The starting design is a nanobody directed at GltR, an HTH-type transcriptional regulator from Rhodobacterales. Every structure and outcome here is computed, and no measurement of affinity backs them.

Target sequence: MDISLIKTFIEVARTGSFVAASSRLFVTQSAVSLRIQRLEDSLGHPLFIRSKAGAVLTPEGTQFERYALSLLKIWEEARQQISIPEGYTRAFYVGAEYSLWPLLGFAGWTPYRGPCPN

Starting nanobody: QVQLQESGGGLVQAGGSLRLSCAASGTDFRFSSWGWYRQAPGKERELVAGIQSDGDTYYADSVKGRFTISRDNAKNTVYLQMNSLKPEDTAVYYCAVKEEGGYVLRGSPIYWGQGTQVTVSS

Predicted complex (target, then binder):
């Protein structure tokens, strides 16, 4: 599953328009349509109904939206966490006396006193 | 404060080339999506090219094979290489960047440049 499908779903849901979503994503309208089709195929349900007023969520689309937002939140948090330089910034900011992650040295060390993971 | 500065526009003969640049200041957009739009007199603004945070690119049919979007994250800058220019490419060109993140709490903000004129003479 490509996270761009989830981002595209959220943009269409929020704007109510495939055209408006394409503008906000800096992609073509055909790319938006393809991404939505791929997501719907993967889930086995249509997520949007197209009408003269634009794009409206199906009941399945409304249900999926909550999960889609959760997926994006986790993705954003993960990307932010792995961008922190290992060993330097984390030791300095996170409480150096306890901040030994992601140090795998614990697999080869058995401290007798006081390692307190934070 | 975020600011986008376009440069590289101008007058060029049909068949010629130009390279547009758009440098951002005020924040780092290395994990963001960028776009180039254009607006000719009497027409609506249209997407010319886009580049996603993962490097995927998208082009309007009218420019495929002639234009190339690229970026340099170290310089916080996006480029548009325009080759085989036609009089129909005459427009004001705008860069845009969409901030990565914020999807849960608010929509991602979009920042726009002031535009740079490209004129292609026949």
């Amino acid at each position: 599953m490509d996270i761009s499908l989830i981002k595209t779903f959220i943009e269409v849901a929020r704007t109510g328009s495939f055209v408006a979503a394409s503008s906000r994503l800096f992609v073509t309208q055909s790319a938006v349509s393809l991404r939505i089709q791929r997501l719907e195929d993967s889930l086995g349900h249509p997520l949007f109904i197209r009408s003269k007023a634009g794009a409206v969520l199906t009941p399945e689309g409304t249900q999926f939206e909550r999960y889609a937002l959760s997926l994006l939140k986790i993705w954003e948090e993960a990307r932010q966490q792995i961008s922190i330089p290992e060993g330097y910034t984390r030791a300095f900011y996170v409480g150096a006396e306890y901040s030994l992650w992601p140090l795998l040295g614990f697999a080869g060390w058995t401290p007798y006193r006081g390692p307190c993971p934070n | 404060q975020v600011q986008l500065q376009e440069s590289g526009g101008g007058l060029v003969q049909a068949g010629g080339s130009l390279r547009l640049s758009c440098a951002a200041s005020g924040t780092d957009f290395r994990f963001s999506s960028w776009g180039w739009y254009r607006q000719a007199p009497g027409k609506e603004r249209e997407l010319v090219a886009g580049i996603q945070s993962d490097g995927d690119t998208y082009y309007a049919d009218s420019v495929k094979g002639r234009f190339t979007i690229s970026r340099d994250n170290a310089k916080n800058t996006v480029y548009l290489q325009m080759n085989s220019l036609k009089p129909e490419d005459t427009a004001v060109y705008y860069c845009a960047v969409k901030e990565e993140g914020g999807y849960v709490l608010r929509g991602s903000p979009i920042y726009w440049g002031q535009g740079t004129q490209v004129t292609v003479s026949s």

Residues are numbered sequentially along each chain, not by an antibody scheme. The nanobody sits around a target loop bearing Phe26 and Val27. Binder residues Ser33, Tyr37, Leu47, Ala96, Lys98 and Ile110 surround target Phe26, while Gln52 and Tyr58 of CDR2 meet the rest of the loop and the helix after it. CDR3 reaches across neighbouring helices, where binder Glu100 forms salt bridges with target Lys7 and Arg79. This design is the current lead at the outset.

## Candidate 1: positions 52 and 103

Binder Gln52 to Thr with Tyr103 to Val makes predicted binding much weaker. Gln52 hydrogen bonds to the backbone of target Leu25, and Tyr103 lies against target Lys7 and Leu72. Shorter, branched side chains may not reach these partners, but the candidate has no reliable pose in which to check.

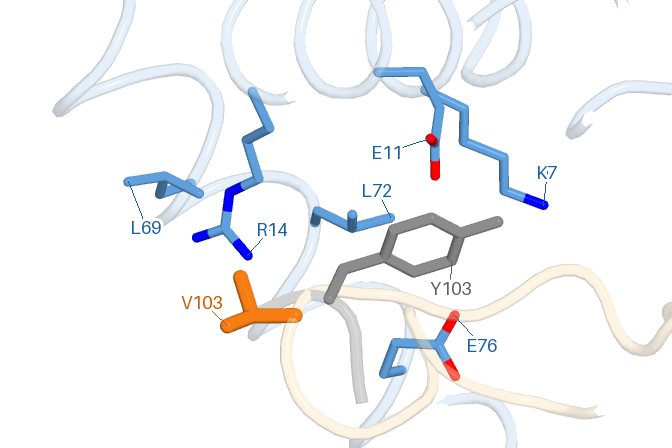
Tyr103 to Val near target Lys7, Leu72 and Glu76, with the old side chain gray, the new one orange and target residues blue. Here and below, any dashes link polar atoms that lie close in one sampled model; some don't hold up in repeat predictions, and the text doesn't count them.

## Candidate 2: positions 58 and 107

With Tyr58 to Asp and Gly107 to Leu, the nanobody is predicted to bind far better. Tyr58 rests on target Val27 and Ala31 and hydrogen bonds to Arg35. The smaller Asp keeps the Val27 contact and hydrogen bonds to both the side chain and backbone of target Thr28, while binder Asp56 gains a salt bridge to Arg35.

Leu107 lies against target Arg14 and Arg24, which glycine only grazes; arginine's hydrocarbon stem can suit such a nonpolar partner. Either replacement may contribute, and both carry forward in the current lead.

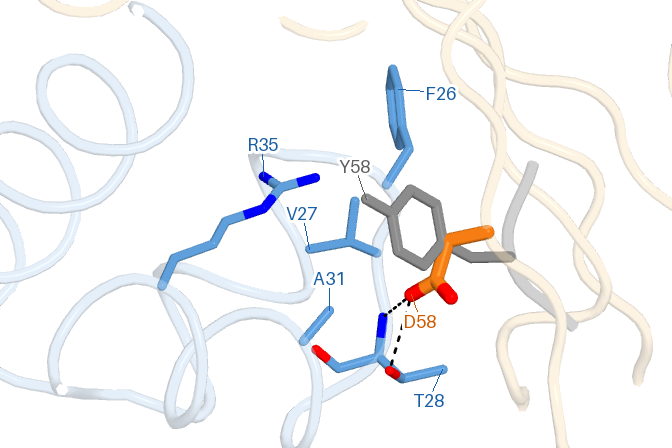
Tyr58 to Asp beside target Val27, Thr28, Ala31 and Arg35.

## Candidate 3: positions 50 and 58

Gly50 to Phe and Asp58 to Ile leave the design much less likely to bind, by the model. No dependable pose emerges. Binder Gly50 sits at the edge of target Phe26, where a ring may not fit, and an Ile side chain cannot reproduce Asp58's hydrogen bonds to target Thr28.

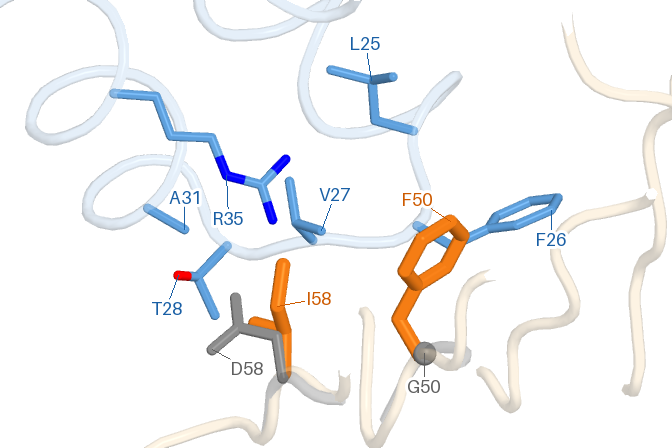
Asp58 to Ile and Gly50 to Phe, laid onto the earlier pose near target Phe26, Val27 and Thr28.

## Candidate 4: positions 97 and 103

Val97 to Ile with Tyr103 to Ile leaves predicted binding about the same. Binder position 97 only brushes target Phe26 either way. Tyr103 touches target Lys7, Ile10, Glu11, Leu72 and Glu76, whereas Ile finds no lasting partner. The tyrosine therefore seems less important than its contacts suggest. The current lead stays.

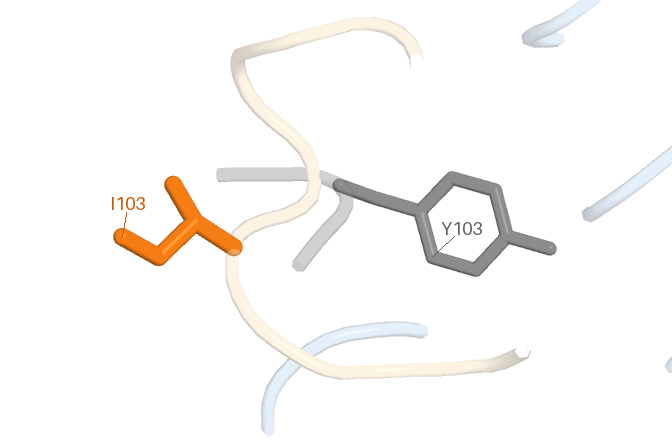
Tyr103 to Ile, with the old binder laid onto the new pose and no target residue close enough to draw.

## Candidate 5: positions 50 and 110

Predicted binding is far weaker after Gly50 to Ser and Ile110 to Ser. Ser50 adds a hydrogen bond to the backbone of target Phe26, but Ser110 gives up the isoleucine's packing against Arg24 and Phe26. Binder Leu47 also leaves Phe26, and binder Tyr37 and Ser108 lose hydrogen bonds to the target backbone. The new polar contact probably cannot repay a looser enclosure of the ring.

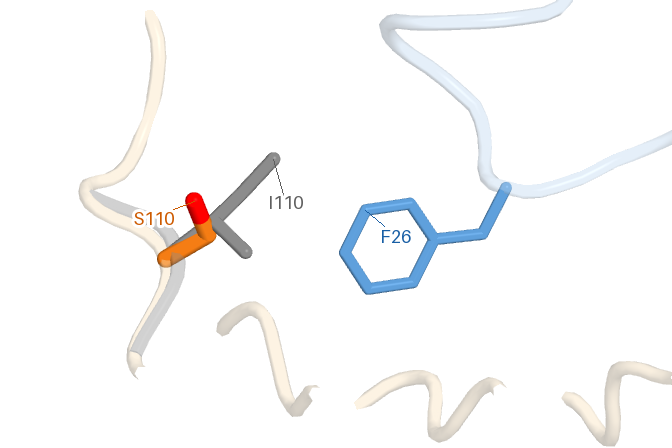
Ile110 to Ser beside target Phe26, with the old binder laid onto the new pose.

## Candidate 6: positions 33 and 53

This candidate carries Ser33 to Asn and Ser53 to Glu, and is predicted to bind worse. Asn33 still touches target Phe26, and Glu53 turns a hydrogen bond with target Arg79 into salt bridges with Lys7 and Arg79. However, the pose shifts, separating binder Asp56 from target Arg35 and binder Val104 from target Lys73. Well-matched charges may be offset by the repositioning that accompanies these larger side chains.

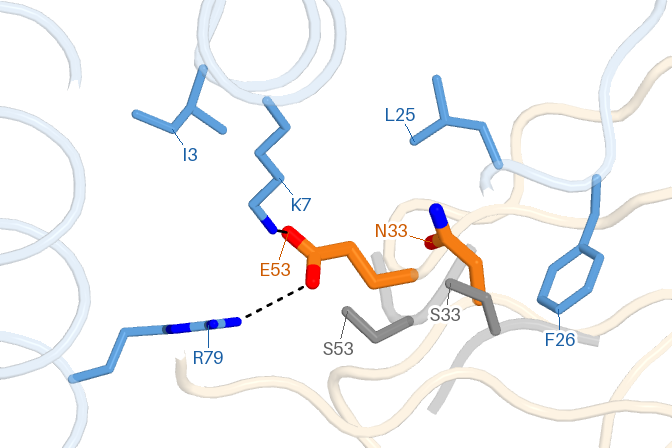
Ser53 to Glu and Ser33 to Asn near target Lys7, Phe26 and Arg79.

## Candidate 7: positions 102 and 110

Combining Gly102 to Ile with Ile110 to Asp weakens predicted binding sharply. Ile102 keeps its backbone hydrogen bond to target Glu76 and adds packing on Leu72 and Lys73. Asp110, though, loses target Arg24 and scarcely meets Phe26, whose ring is a poor partner for a carboxylate. The nanobody also moves, bringing its Asp54 and Asp56 near the like-charged target Asp2.

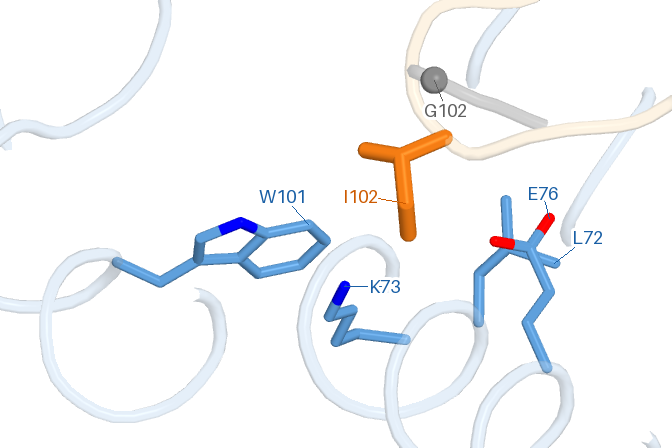
Gly102 to Ile beside target Leu72, Lys73 and Glu76.

## Candidate 8: positions 53 and 110

Ser53 to Thr together with Ile110 to Trp is much less likely to bind, by the model, and yields no trustworthy pose. Thr retains a hydroxyl like the one Ser53 offers target Arg79, so the bulky Trp is the more natural suspect. It may crowd target Arg24 and Phe26, although the pairing leaves this unproven.

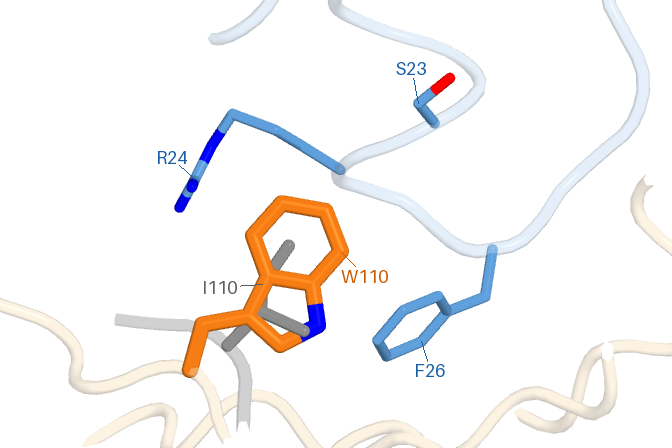
Ile110 to Trp, laid onto the earlier pose beside target Ser23, Arg24 and Phe26.

## Candidate 9: positions 58 and 101

With Asp58 to Trp and Gly101 to Arg, predicted binding is much weaker. Trp58 covers target Val27 and Thr28 without the aspartate's hydrogen bonds, and binder Asp56 loses its salt bridge to target Arg35. Arg101 merely skims target Glu76 and Gln80, so its charge seems to offer little in return.

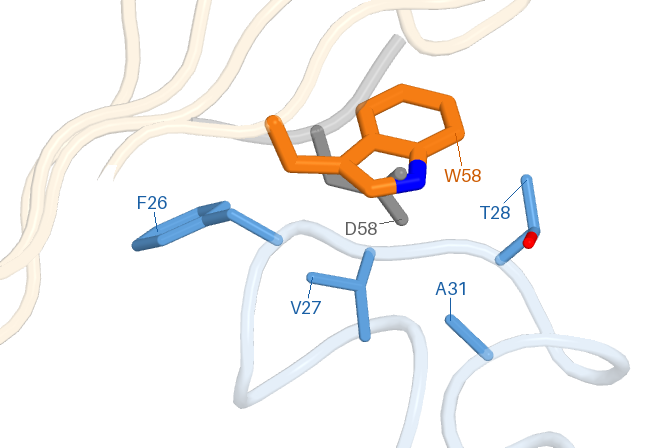
Asp58 to Trp near target Phe26, Val27, Thr28 and Ala31.

## Candidate 10: positions 50 and 58

The design is predicted to bind far worse with Gly50 to Leu and Asp58 to Thr. The model settles on no convincing pose, so explanations are tentative. Leu adds bulk next to target Phe26, and Thr, though polar, lacks the carboxylate that engages target Thr28.

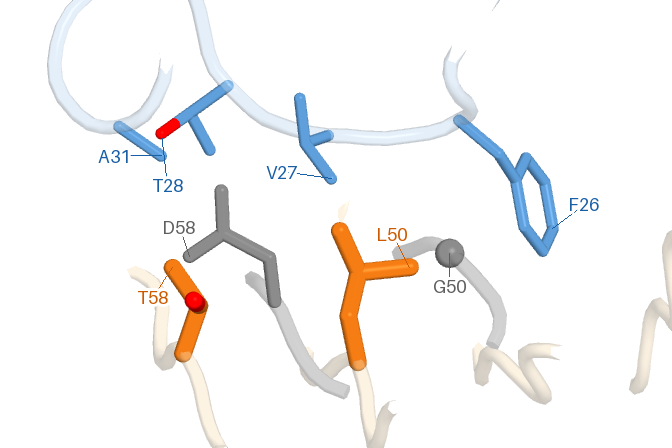
Asp58 to Thr and Gly50 to Leu near target Phe26, Val27 and Thr28.

## Candidate 11: positions 58 and 104

Asp58 to Tyr, a return to the starting residue, with Val104 to Pro makes predicted binding much weaker. Tyr58 recovers its contacts with target Ala31 and Arg35, but its position no longer bonds to Thr28, and binder Asp56 loses Arg35. Pro104 touches target Lys73 as Val does. Since Leu107 is still present, this supports a real role for Asp58, though proline could also strain CDR3.

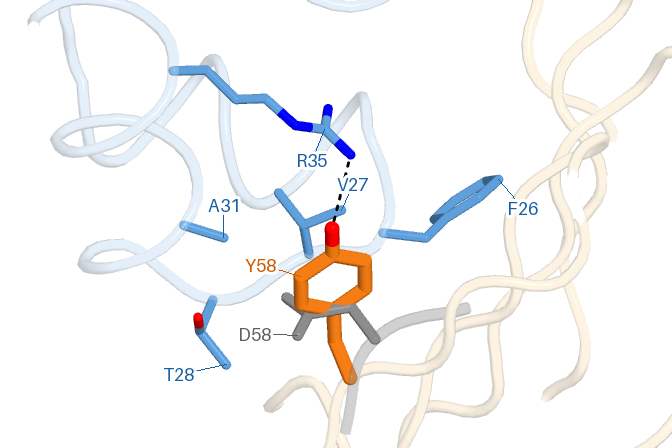
Asp58 to Tyr beside target Val27, Thr28, Ala31 and Arg35.

## Candidate 12: positions 31 and 52

After Phe31 to Ser and Gln52 to Tyr, the nanobody is far less likely to bind, by the model. Ser31 is too small to preserve the ring's packing on target Arg79 and Gln80. Tyr52 leans on target Val27 instead of hydrogen bonding to Leu25. The pose shifts, and the salt bridges from binder Asp56 to target Arg35 and binder Glu100 to target Arg79 break, plausibly adding to the cost.

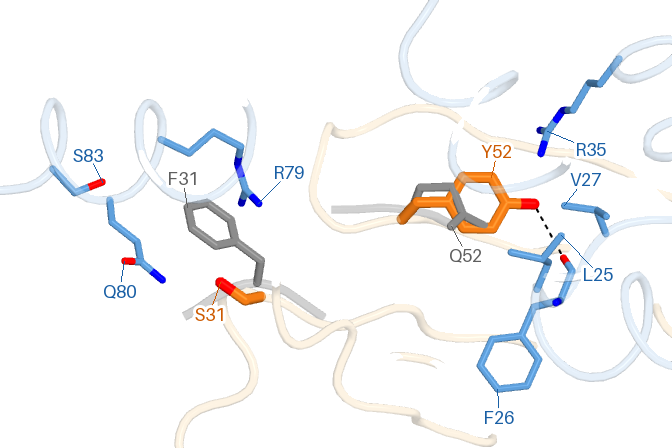
Gln52 to Tyr and Phe31 to Ser near target Leu25, Val27, Arg79 and Gln80.

## Candidate 13: positions 58 and 100

Asp58 to Gln plus Glu100 to Tyr gives much weaker predicted binding. Gln58 still hydrogen bonds to the side chain of target Thr28 but misses its backbone. Tyr100 lies along target Glu76, Arg79 and Gln80, giving up the salt bridges to Lys7 and Arg79. Both replacements remove a negative charge facing a largely basic surface, which may explain the drop.

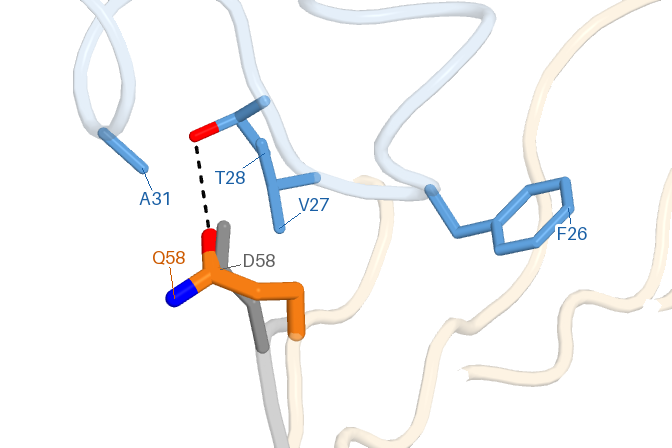
Asp58 to Gln near target Val27, Thr28 and Ala31.

## Candidate 14: positions 50 and 101

Gly50 to Pro alongside Gly101 to Leu is predicted to bind far worse, with no credible pose. These binder glycines make only glancing contact with target Phe26 and Glu76, respectively, so lost contacts explain little. Their small size or backbone freedom may be what matters.

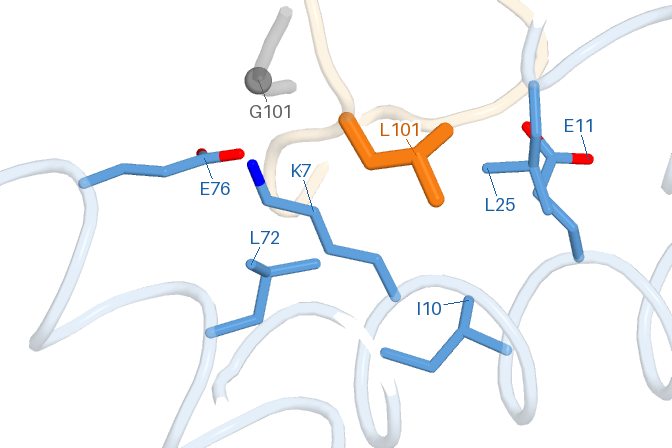
Gly101 to Leu near target Lys7, Glu11, Leu72 and Glu76.

## Candidate 15: positions 98 and 108

Predicted binding falls steeply with Lys98 to Asp and Ser108 to Tyr. Lys98 forms a salt bridge with target Glu11 and hydrogen bonds to the backbone of Arg24, despite lying near that residue's positive charge. Asp98 trades both for a salt bridge to Arg24, while Tyr108 keeps the serine's backbone bond to it. The pose shifts and binder Leu107 leaves Arg24, suggesting that relieving one repulsion is not worth unsettling the surrounding network.

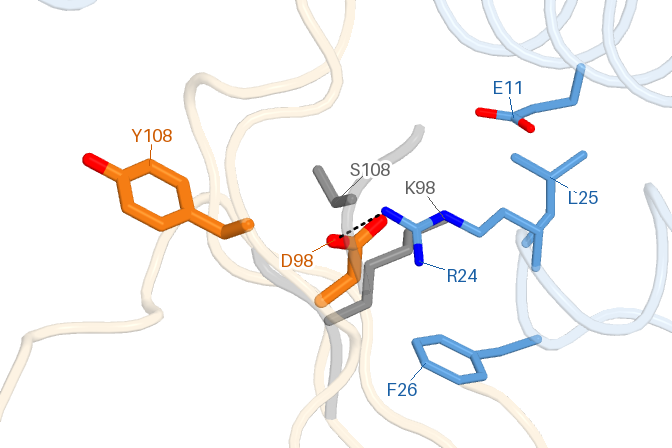
Lys98 to Asp and Ser108 to Tyr near target Glu11, Arg24 and Phe26.

## Candidate 16: positions 52 and 98

With Gln52 to Asp and Lys98 to Arg, predicted binding is stronger. Asp52 exchanges the hydrogen bond to target Leu25 for a salt bridge with Lys7, which binder Ser53 and Asp54 now engage too. Arg98 preserves the lysine's links to target Glu11, Arg24 and Phe26 and adds packing against Arg24.

These gains appear to outweigh the lost contacts of binder Tyr37 with target Ser23 and binder Val104 with target Lys73. The credit cannot be divided, and both replacements join the current lead.

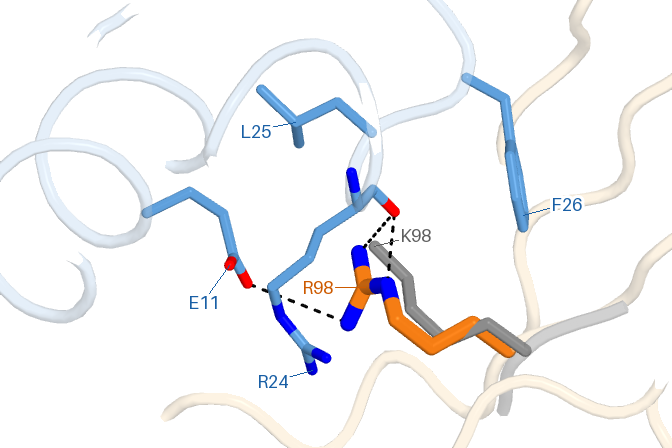
Lys98 to Arg beside target Glu11, Arg24, Leu25 and Phe26.

## Candidate 17: positions 56 and 108

Asp56 to Ser with Ser108 to Asn is predicted to bind worse. Ser56 escapes the like charge of target Asp2 but forfeits the salt bridge to Arg35. Asn108 keeps only the backbone hydrogen bond to target Arg24, losing the serine's side-chain bond. Binder Tyr37 regains its bond to target Ser23, apparently too little to compensate.

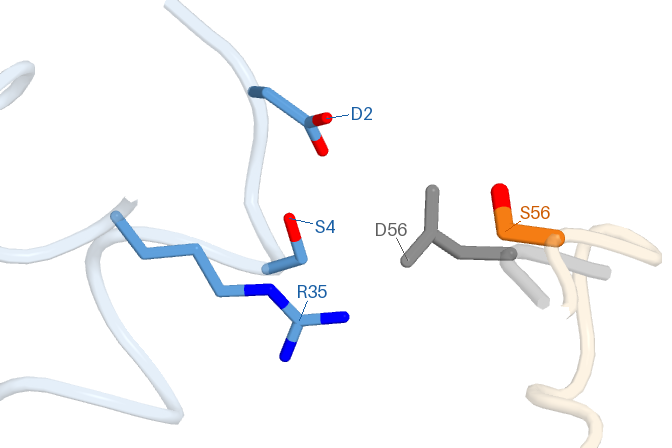
Asp56 to Ser near target Asp2, Ser4 and Arg35.

## The resulting design

The best design overall is candidate 16, which differs from the start by Gln52 to Asp, Tyr58 to Asp, Lys98 to Arg and Gly107 to Leu. It is predicted to bind far better than the starting nanobody, with a confidently modelled interface.

Final sequence: QVQLQESGGGLVQAGGSLRLSCAASGTDFRFSSWGWYRQAPGKERELVAGIDSDGDTDYADSVKGRFTISRDNAKNTVYLQMNSLKPEDTAVYYCAVREEGGYVLRLSPIYWGQGTQVTVSS

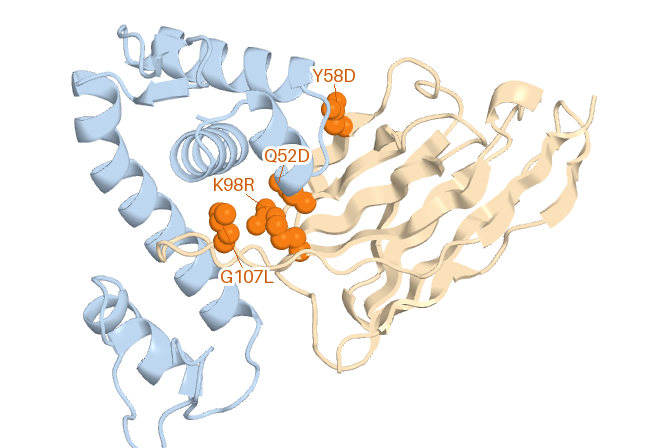
The whole final complex, with the target pale blue, the binder pale orange and side chains that differ from the start as orange spheres.

## What the target wants

The predictions favor a snug enclosure for target Phe26, formed by binder Ser33, Tyr37, Leu47, Ala96, Arg98 and Ile110. They favor glycine at binder position 50 and a medium-sized nonpolar side chain at 110. Every candidate changing either fares much worse, though always with a second replacement.

Around that core, they favor short acidic side chains in CDR2: binder Asp58 for target Thr28, Asp56 for Arg35, Asp52 for Lys7, and Asp54 for Lys7 and Arg79. In CDR3, the preferred arrangement has binder Glu100 facing target Lys7, a long basic side chain at 98 reaching Glu11, and Leu107 and Ser108 against Arg24. In CDR1, binder Phe31 covers target Arg79 and Gln80. Tyr103 appears more negotiable.

The predictions argue against crowding or stripping the Phe26 enclosure, replacing Asp58 with an aromatic, nonpolar or neutral polar residue, and gaining a local salt bridge at the cost of shifting the whole pose.